User: A phenylalanine on a target helix lies at the heart of this site, with several binder side chains gathered around it. The target is a putative pterin-4-alpha-carbinolamine dehydratase from Pseudomonadota.

Target sequence: MIHKLTSEERKTRLEGLPHWTAVPGRDAIQRSLRFADFNEAFGFMTRIAIKAQEMNHHPEWFNVYNRVDITLSTHDAHGLTERDILLAQFIDHVCAHTQPAA

Starting minibinder, 79 residues: MDPAAEELAAIIREALRRNGLEEEYRVFVHAERVGEDRFILHVVFVPRDPERRERGPQLLRFQVRWLPGSPDIVVRQIH

This is the structural model for those sequences.
Amino acid sequence: MIHKLTSEERKTRLEGLPHWTAVPGRDAIQRSLRFADFNEAFGFMTRIAIKAQEMNHHPEWFNVYNRVDITLSTHDAHGLTERDILLAQFIDHVCAHTQPAA
Amino acid sequence: MDPAAEELAAIIREALRRNGLEEEYRVFVHAERVGEDRFILHVVFVPRDPERRERGPQLLRFQVRWLPGSPDIVVRQIH
Repeated sequence: MIHKLTSEERKTRLEGLPHWTAVPGRDAIQRSLRFADFNEAFGFMTRIAIKAQEMNHHPEWFNVYNRVDITLSTHDAHGLTERDILLAQFIDHVCAHTQPAA
Repeated sequence: MDPAAEELAAIIREALRRNGLEEEYRVFVHAERVGEDRFILHVVFVPRDPERRERGPQLLRFQVRWLPGSPDIVVRQIH
């Protein structure tokens, strides 16, 4: 049902995600974020984790103290899909309301 | 009950409170020590909005590396 974005779709959709960068050699996007402390990083991760669970679509991510590294891709499609774009947009929305330092 | 696990749970609950999540959810935090600096963390979120309660509570699980007393906490979500 969910399909890999075409090259044209990818180009167009990523213009709306300026905080995300392409992962070299892989059809994936990434964003690294820094927060004031662990508390803010964990609160952020928790908000995203709840959304990811609702979408049944989970990021590749981890936290180290105040930093969160996020990579989005759809393994079953071997690349980016609509689910990755929607999750990236949600992440950007949460960041705009919390304003992480990175 | 392990005192370090209780301290970790309190730290986690405070982080969630600072971020406003307790205003949206009733939050329950349980930590279990599984090594010297390793814990399994369970966090349950029950929506306060009655229209969202029909979906049931949300459960998140994490592996945590933390030396008790340190400000440096590392988490990795598990499913």

Reply: That residue is the target's Phe42. Every structure and binding effect discussed here is computed rather than measured.

User: Binder Val75, on strand 4, touches target Phe38, Phe42, Met45 and Asn63. Is V75T predicted to bind better?

Reply: Yes, predicted better, and it becomes the running best. Threonine loses Met45 but keeps both phenylalanines and a backbone hydrogen bond to Asn63. Its hydroxyl adds another bond to Asn63, probably explaining the gain. Binder Arg76 also reaches target Phe62.

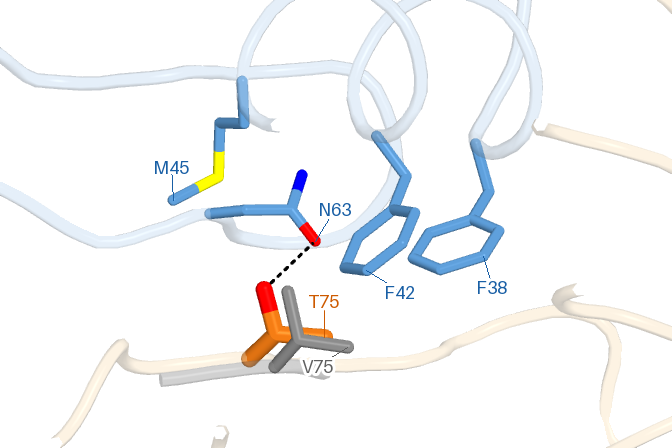
V75T, old side chain gray and new orange, with target Phe38, Phe42, Met45 and Asn63 in blue. The close-ups each come from a single predicted structure, whose polar contacts are dashed; the text goes by what most predictions agree on, which may be fewer bonds.

User: Binder Val74 rests against target Val64 and Tyr65. Does V74E improve or worsen binding?

Reply: Neither; the prediction looks neutral, so valine stays. Glutamate retains only Val64, suggesting that this Tyr65 contact is dispensable.

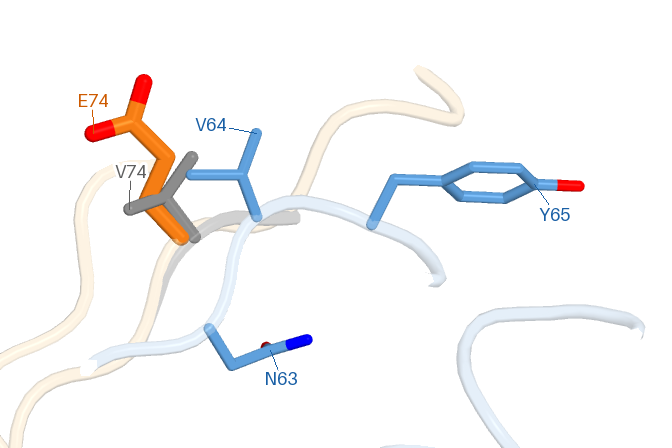
V74E beside target Asn63, Val64 and Tyr65.

User: On binder helix 1, Ala15 and Arg18 touch target Asn39, and Arg18 forms salt bridges with target Asp37 and Glu40. Would you keep A15E+R18E or drop it?

Reply: Drop it; predicted binding suffers greatly. Glu15 adds contact with target Phe38 and Glu18 hydrogen-bonds to Asn39, but the salt bridges vanish. The acidic patch may repel the new carboxylates, though neither substitution is tested alone.

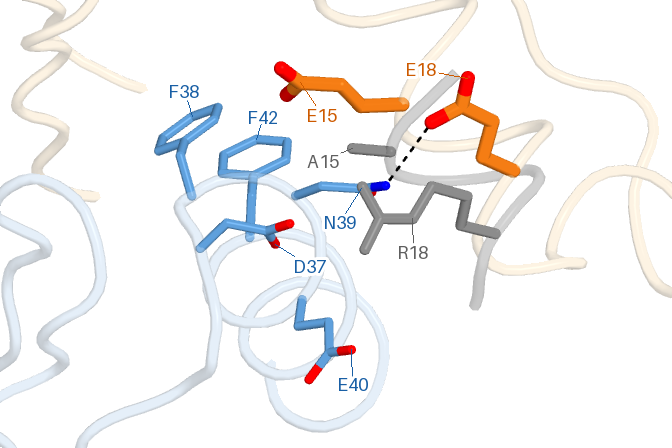
A15E+R18E near target Asp37, Phe38, Asn39 and Glu40.

User: Binder Gln58, on strand 3, hydrogen-bonds to target Gln53. What does Q58V do?

Reply: Nothing notable; modelled binding holds steady, and glutamine stays. Valine lies against target Ile50 and Gln53, perhaps offsetting the loss of that bond and of another between binder Leu59's backbone and Gln53.

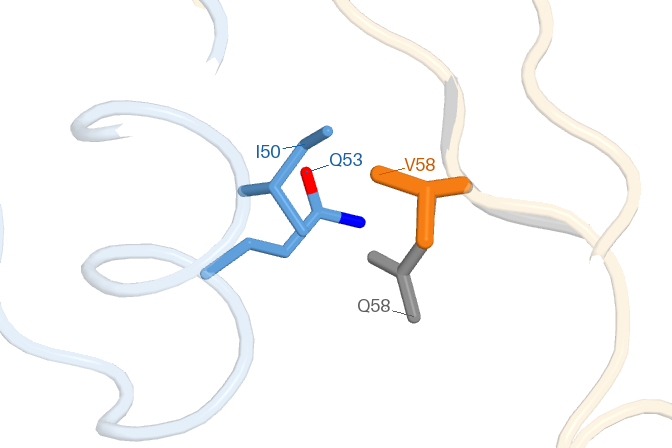
Q58V with target Ile50 and Gln53.

User: Binder Leu16, on helix 1, contacts target Phe42 and Thr46, while Val74 meets target Val64 and Tyr65. Does L16R+V74T weaken or strengthen the grip?

Reply: It is predicted to weaken it sharply and is dropped. No reliable bound arrangement emerges, so the new contacts are unknown. Burying a charge beside Phe42 is a plausible cause, but V74T could contribute.

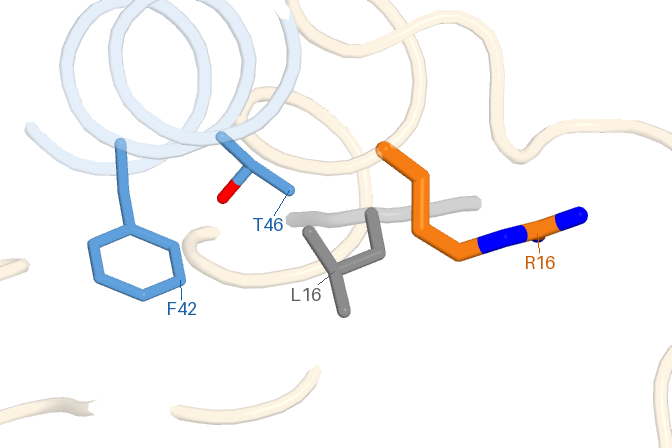
L16R overlaid on the earlier design's pose, with target Phe42 and Thr46.

User: Binder Thr75 touches target Phe38 and Phe42 and bonds to Asn63. Is the T75W variant the better binder?

Reply: No, predicted worse, so threonine stays. Tryptophan reaches further, to target Ala41, Met45, Val64, Tyr65 and Val68, but loses the side-chain bond to Asn63, and binder Arg76 leaves target Phe62. A compact polar fit apparently outweighs broader contact.

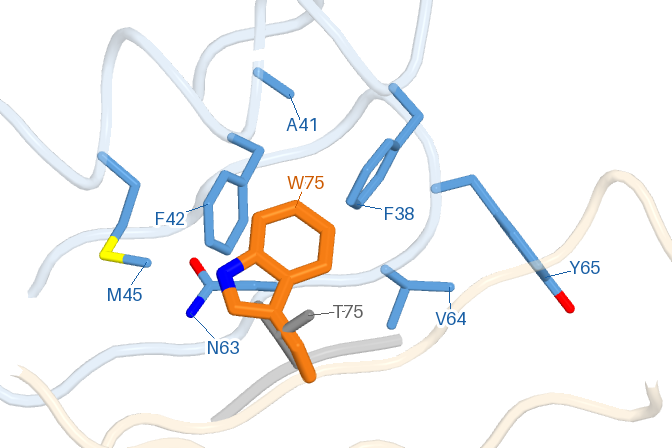
T75W among target Phe38, Phe42, Met45, Asn63 and Tyr65.

User: The binder's own Phe62, on strand 3, meets target Phe42 and Met45. Its loop residue Ile73 touches target Phe38 and pairs backbones with Tyr65. Does F62I+I73W improve or worsen binding?

Reply: It greatly worsens predicted binding and is discarded. The complex is too uncertain to read contacts from. Lost aromatic packing at 62, crowding at 73, or both could be responsible.

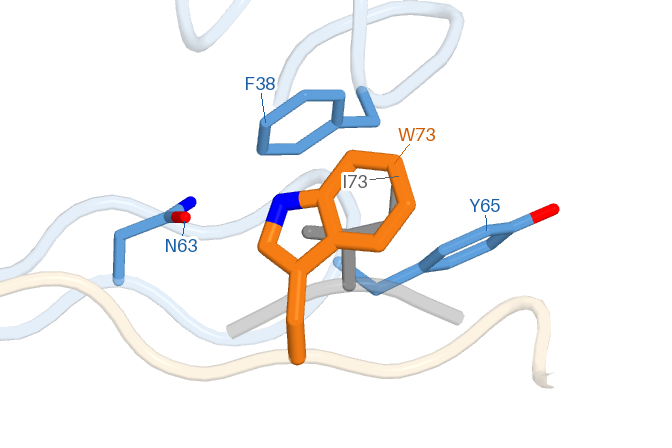
I73W with target Phe38, Asn63 and Tyr65.

User: Binder Ile12, on helix 1, leans on target Phe38 and Phe42. Would you keep I12V?

Reply: Either way; predicted binding doesn't shift, and isoleucine stays. The shorter valine reaches only Phe42, which seems sufficient.

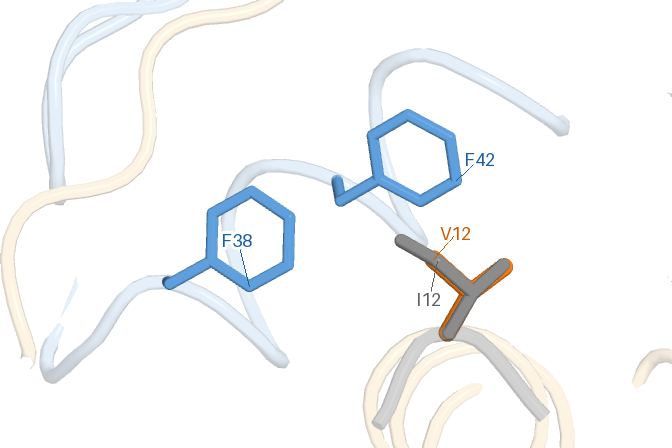
I12V against target Phe38 and Phe42.

User: In the binder's loops, Leu21 touches target Thr46 and Arg47, and Asp72 touches target Tyr65. What does L21F+D72N do?

Reply: It strengthens predicted binding, and both substitutions join the running best. Phe21 keeps leucine's contacts and adds target Gly43 and Ile50, while Asn72 still meets Tyr65. Binder Arg18 loses its salt bridge to target Glu40. The ring may help by covering the flat helix surface that glycine leaves open, but this variant cannot apportion credit.

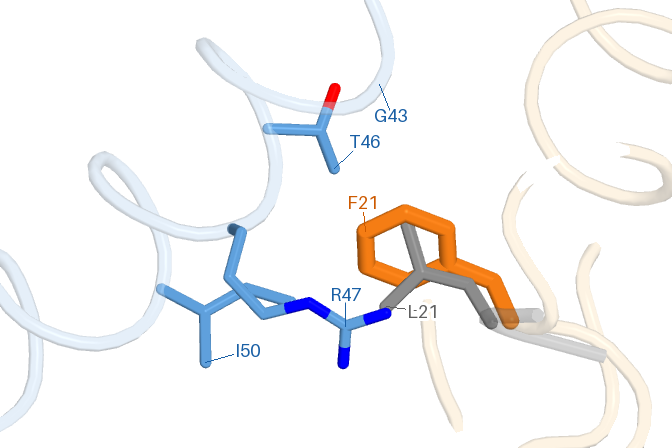
L21F with target Gly43, Thr46, Arg47 and Ile50.

User: Binder Arg18 now only grazes target Asp37 and Asn39, and Gln58 still bonds to target Gln53. Does R18A+Q58V weaken or strengthen the grip?

Reply: Neither; the modelled grip is essentially unchanged, and the pair is not adopted. Ala18 makes no lasting contact, and Val58 touches target Ile50. The arginine appears dispensable in this design.

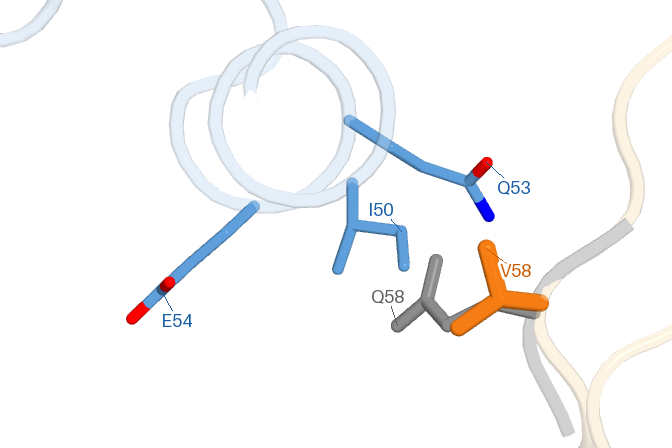
Q58V near target Ile50, Gln53 and Glu54.

User: Binder Val74 still contacts target Val64 and Tyr65. Is V74E better on this running best?

Reply: No, predicted comparable, so valine remains. Glutamate again keeps only Val64, while binder Ile11 picks up target Phe38. Position 74 seems to tolerate a charge.

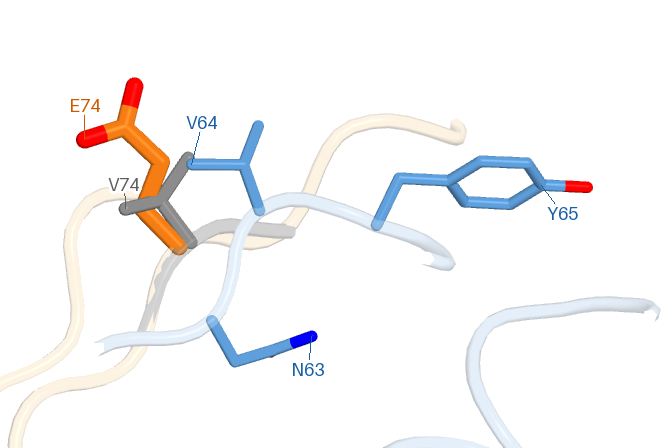
V74E alongside target Asn63, Val64 and Tyr65.

User: Binder Thr75 bonds to target Asn63 through both backbone and side chain. Does T75I improve or worsen binding?

Reply: It worsens computed binding and is dropped. Isoleucine preserves the backbone bond and the packing against target Phe38 and Phe42, but has no hydroxyl. Valine, tryptophan and isoleucine all trail threonine, pointing to its side-chain hydrogen bond as the advantage.

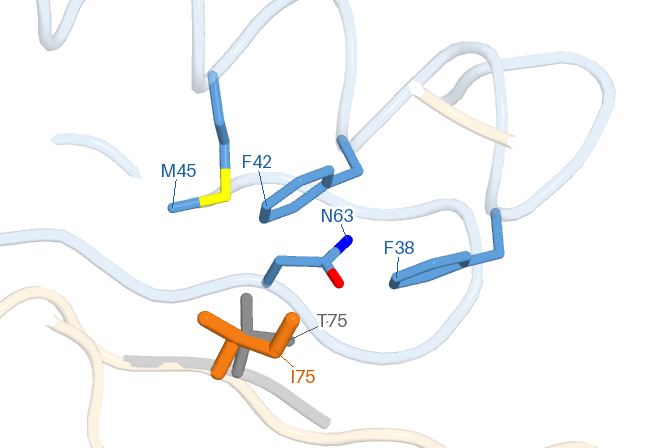
T75I with target Phe38, Phe42, Met45 and Asn63.

User: Binder Ile12 contacts target Phe38 and Phe42, and Leu60, on strand 3, contacts target Ala49. Would you keep I12P+L60V?

Reply: Drop it; predicted binding suffers badly. Pro12 retains only Phe42, while Val60 keeps Ala49. Binder Gln58, Val74 and Thr75 lose their interactions with target Gln53, Tyr65 and Phe42, respectively. Proline may distort helix 1 and shift the interface, although L60V could share the blame.

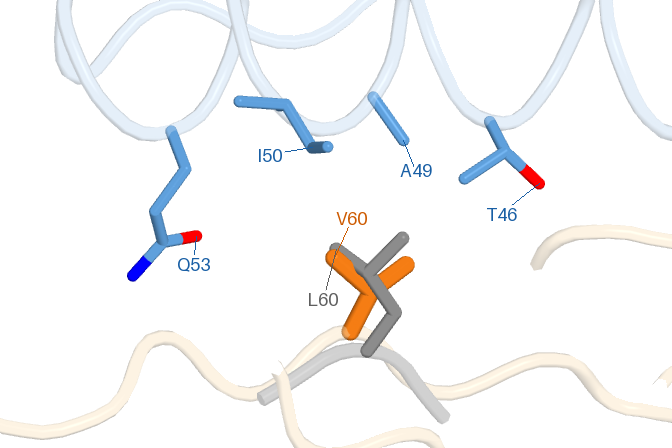
L60V with target Thr46, Ala49, Ile50 and Gln53.

User: Binder Phe45, on strand 2, covers target Thr46 and Ile50, and Asn72 touches target Tyr65. What does F45L+N72D do?

Reply: Nothing notable; predicted binding holds steady, and the running best stands. Leu45 keeps only Ile50, Asp72 keeps Tyr65, and binder Gln58 trades its bond to target Gln53 for contact with Ile50. Restoring aspartate without evident cost hints that Phe21 drives the earlier gain, though F45L clouds the comparison.

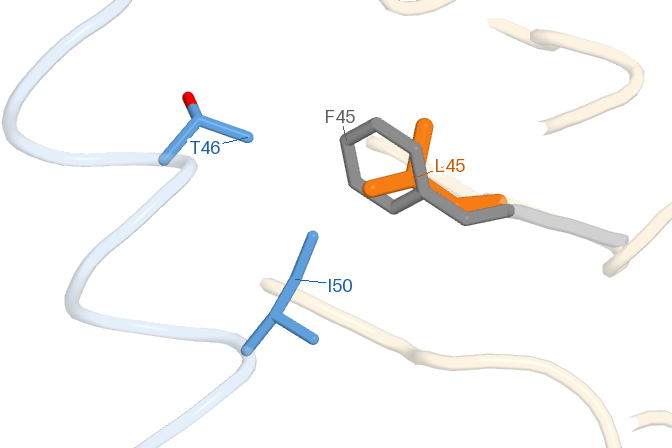
F45L beside target Thr46 and Ile50.

User: With binder Gln58 bonded to target Gln53, does Q58V alone weaken or strengthen the grip now?

Reply: Neither; the expected grip is about the same, and glutamine stays. Valine merely brushes target Ile50 and Gln53, so the hydrogen bond probably contributes little.

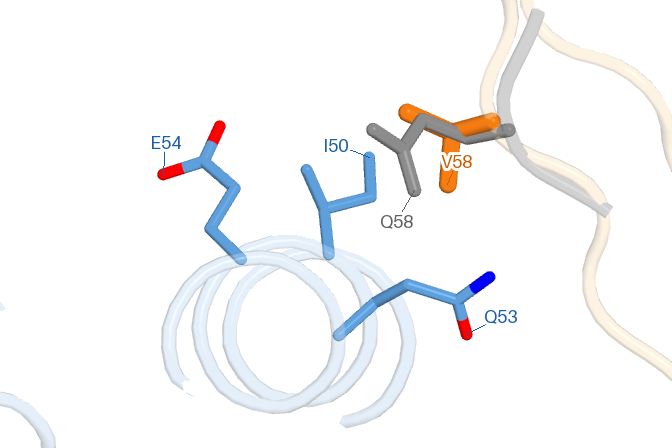
Q58V facing target Ile50, Gln53 and Glu54.

User: Binder Leu16 sits against target Phe42 and Thr46, and Gln58 has that same bond. Is L16F+Q58S predicted to bind better?

Reply: No, predicted comparable, so neither is carried forward. Phe16 keeps both contacts, and Ser58 touches target Ile50 instead of Gln53. Position 16 apparently has room for a larger nonpolar group.

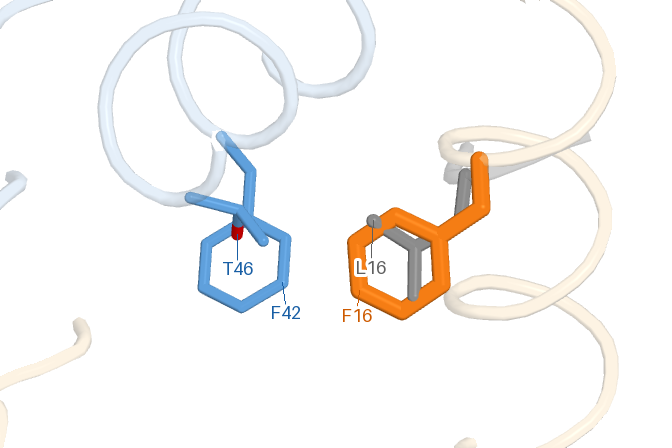
L16F against target Phe42 and Thr46.

User: Binder Asn19, on helix 1, touches target Gly43 and hydrogen-bonds with Arg47 and the backbone of Asn39. Binder Ile73 meets target Phe38 and Tyr65. Does N19H+I73L improve or worsen binding?

Reply: Neither; it looks neutral in the prediction and is not adopted. His19 exchanges the Asn39 bond for bonds to target Glu40, and Leu73 preserves isoleucine's contacts. Binder Ile11 reaches Phe38, and binder Arg18 regains its Glu40 salt bridge. The contacts don't explain why these additions bring no gain.

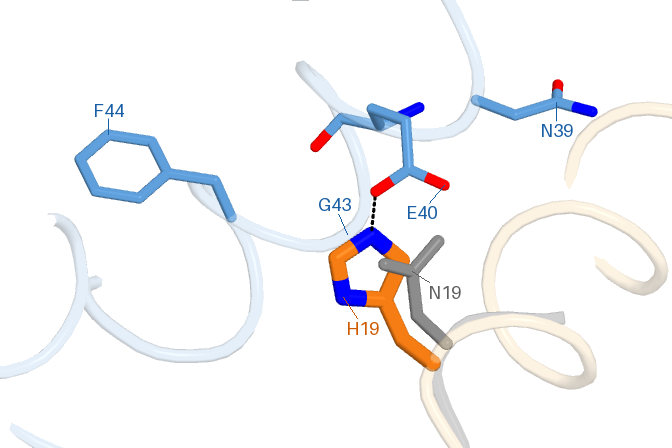
N19H with target Asn39, Glu40, Gly43 and Phe44.

User: Which design is best overall?

Reply: V75T+L21F+D72N, which has a confidently modelled interface and is predicted to bind far better than the start.

Final sequence: MDPAAEELAAIIREALRRNGFEEEYRVFVHAERVGEDRFILHVVFVPRDPERRERGPQLLRFQVRWLPGSPNIVTRQIH

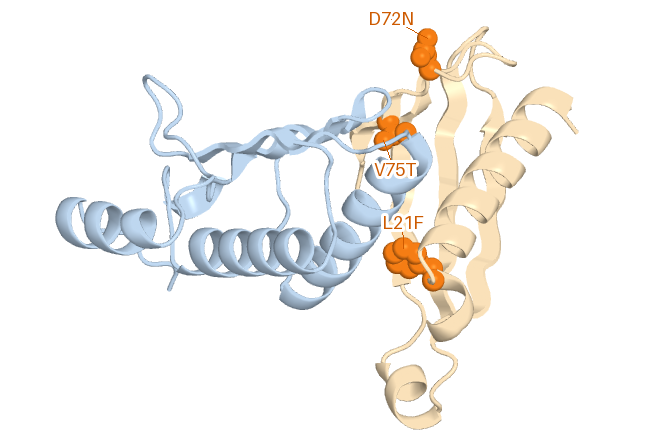
The final complex, target pale blue and binder pale orange, with Phe21, Asn72 and Thr75 as orange spheres.

User: What does this target want from a binder?

Reply: The predictions favor nonpolar side chains at binder positions 12, 16, 62 and 73, around target Phe38, Phe42 and Met45. Beside that patch, binder residues 73 and 75 pair backbones with target Tyr65 and Asn63. Threonine suits 75 best among those tried, probably because it both packs and hydrogen-bonds. Phenylalanine at 21, introduced together with Asn72, appears well suited to the target helix from Gly43 to Ile50.

Binder positions 58 and 74 look permissive, and extra contacts alone guarantee nothing. The predictions disfavor replacing Thr75 with a hydrophobic residue. On the less certain evidence of paired substitutions, they also argue against acidic residues facing target Asp37 and Glu40, arginine at binder position 16, proline within helix 1, and shrinking binder Phe62 while enlarging Ile73.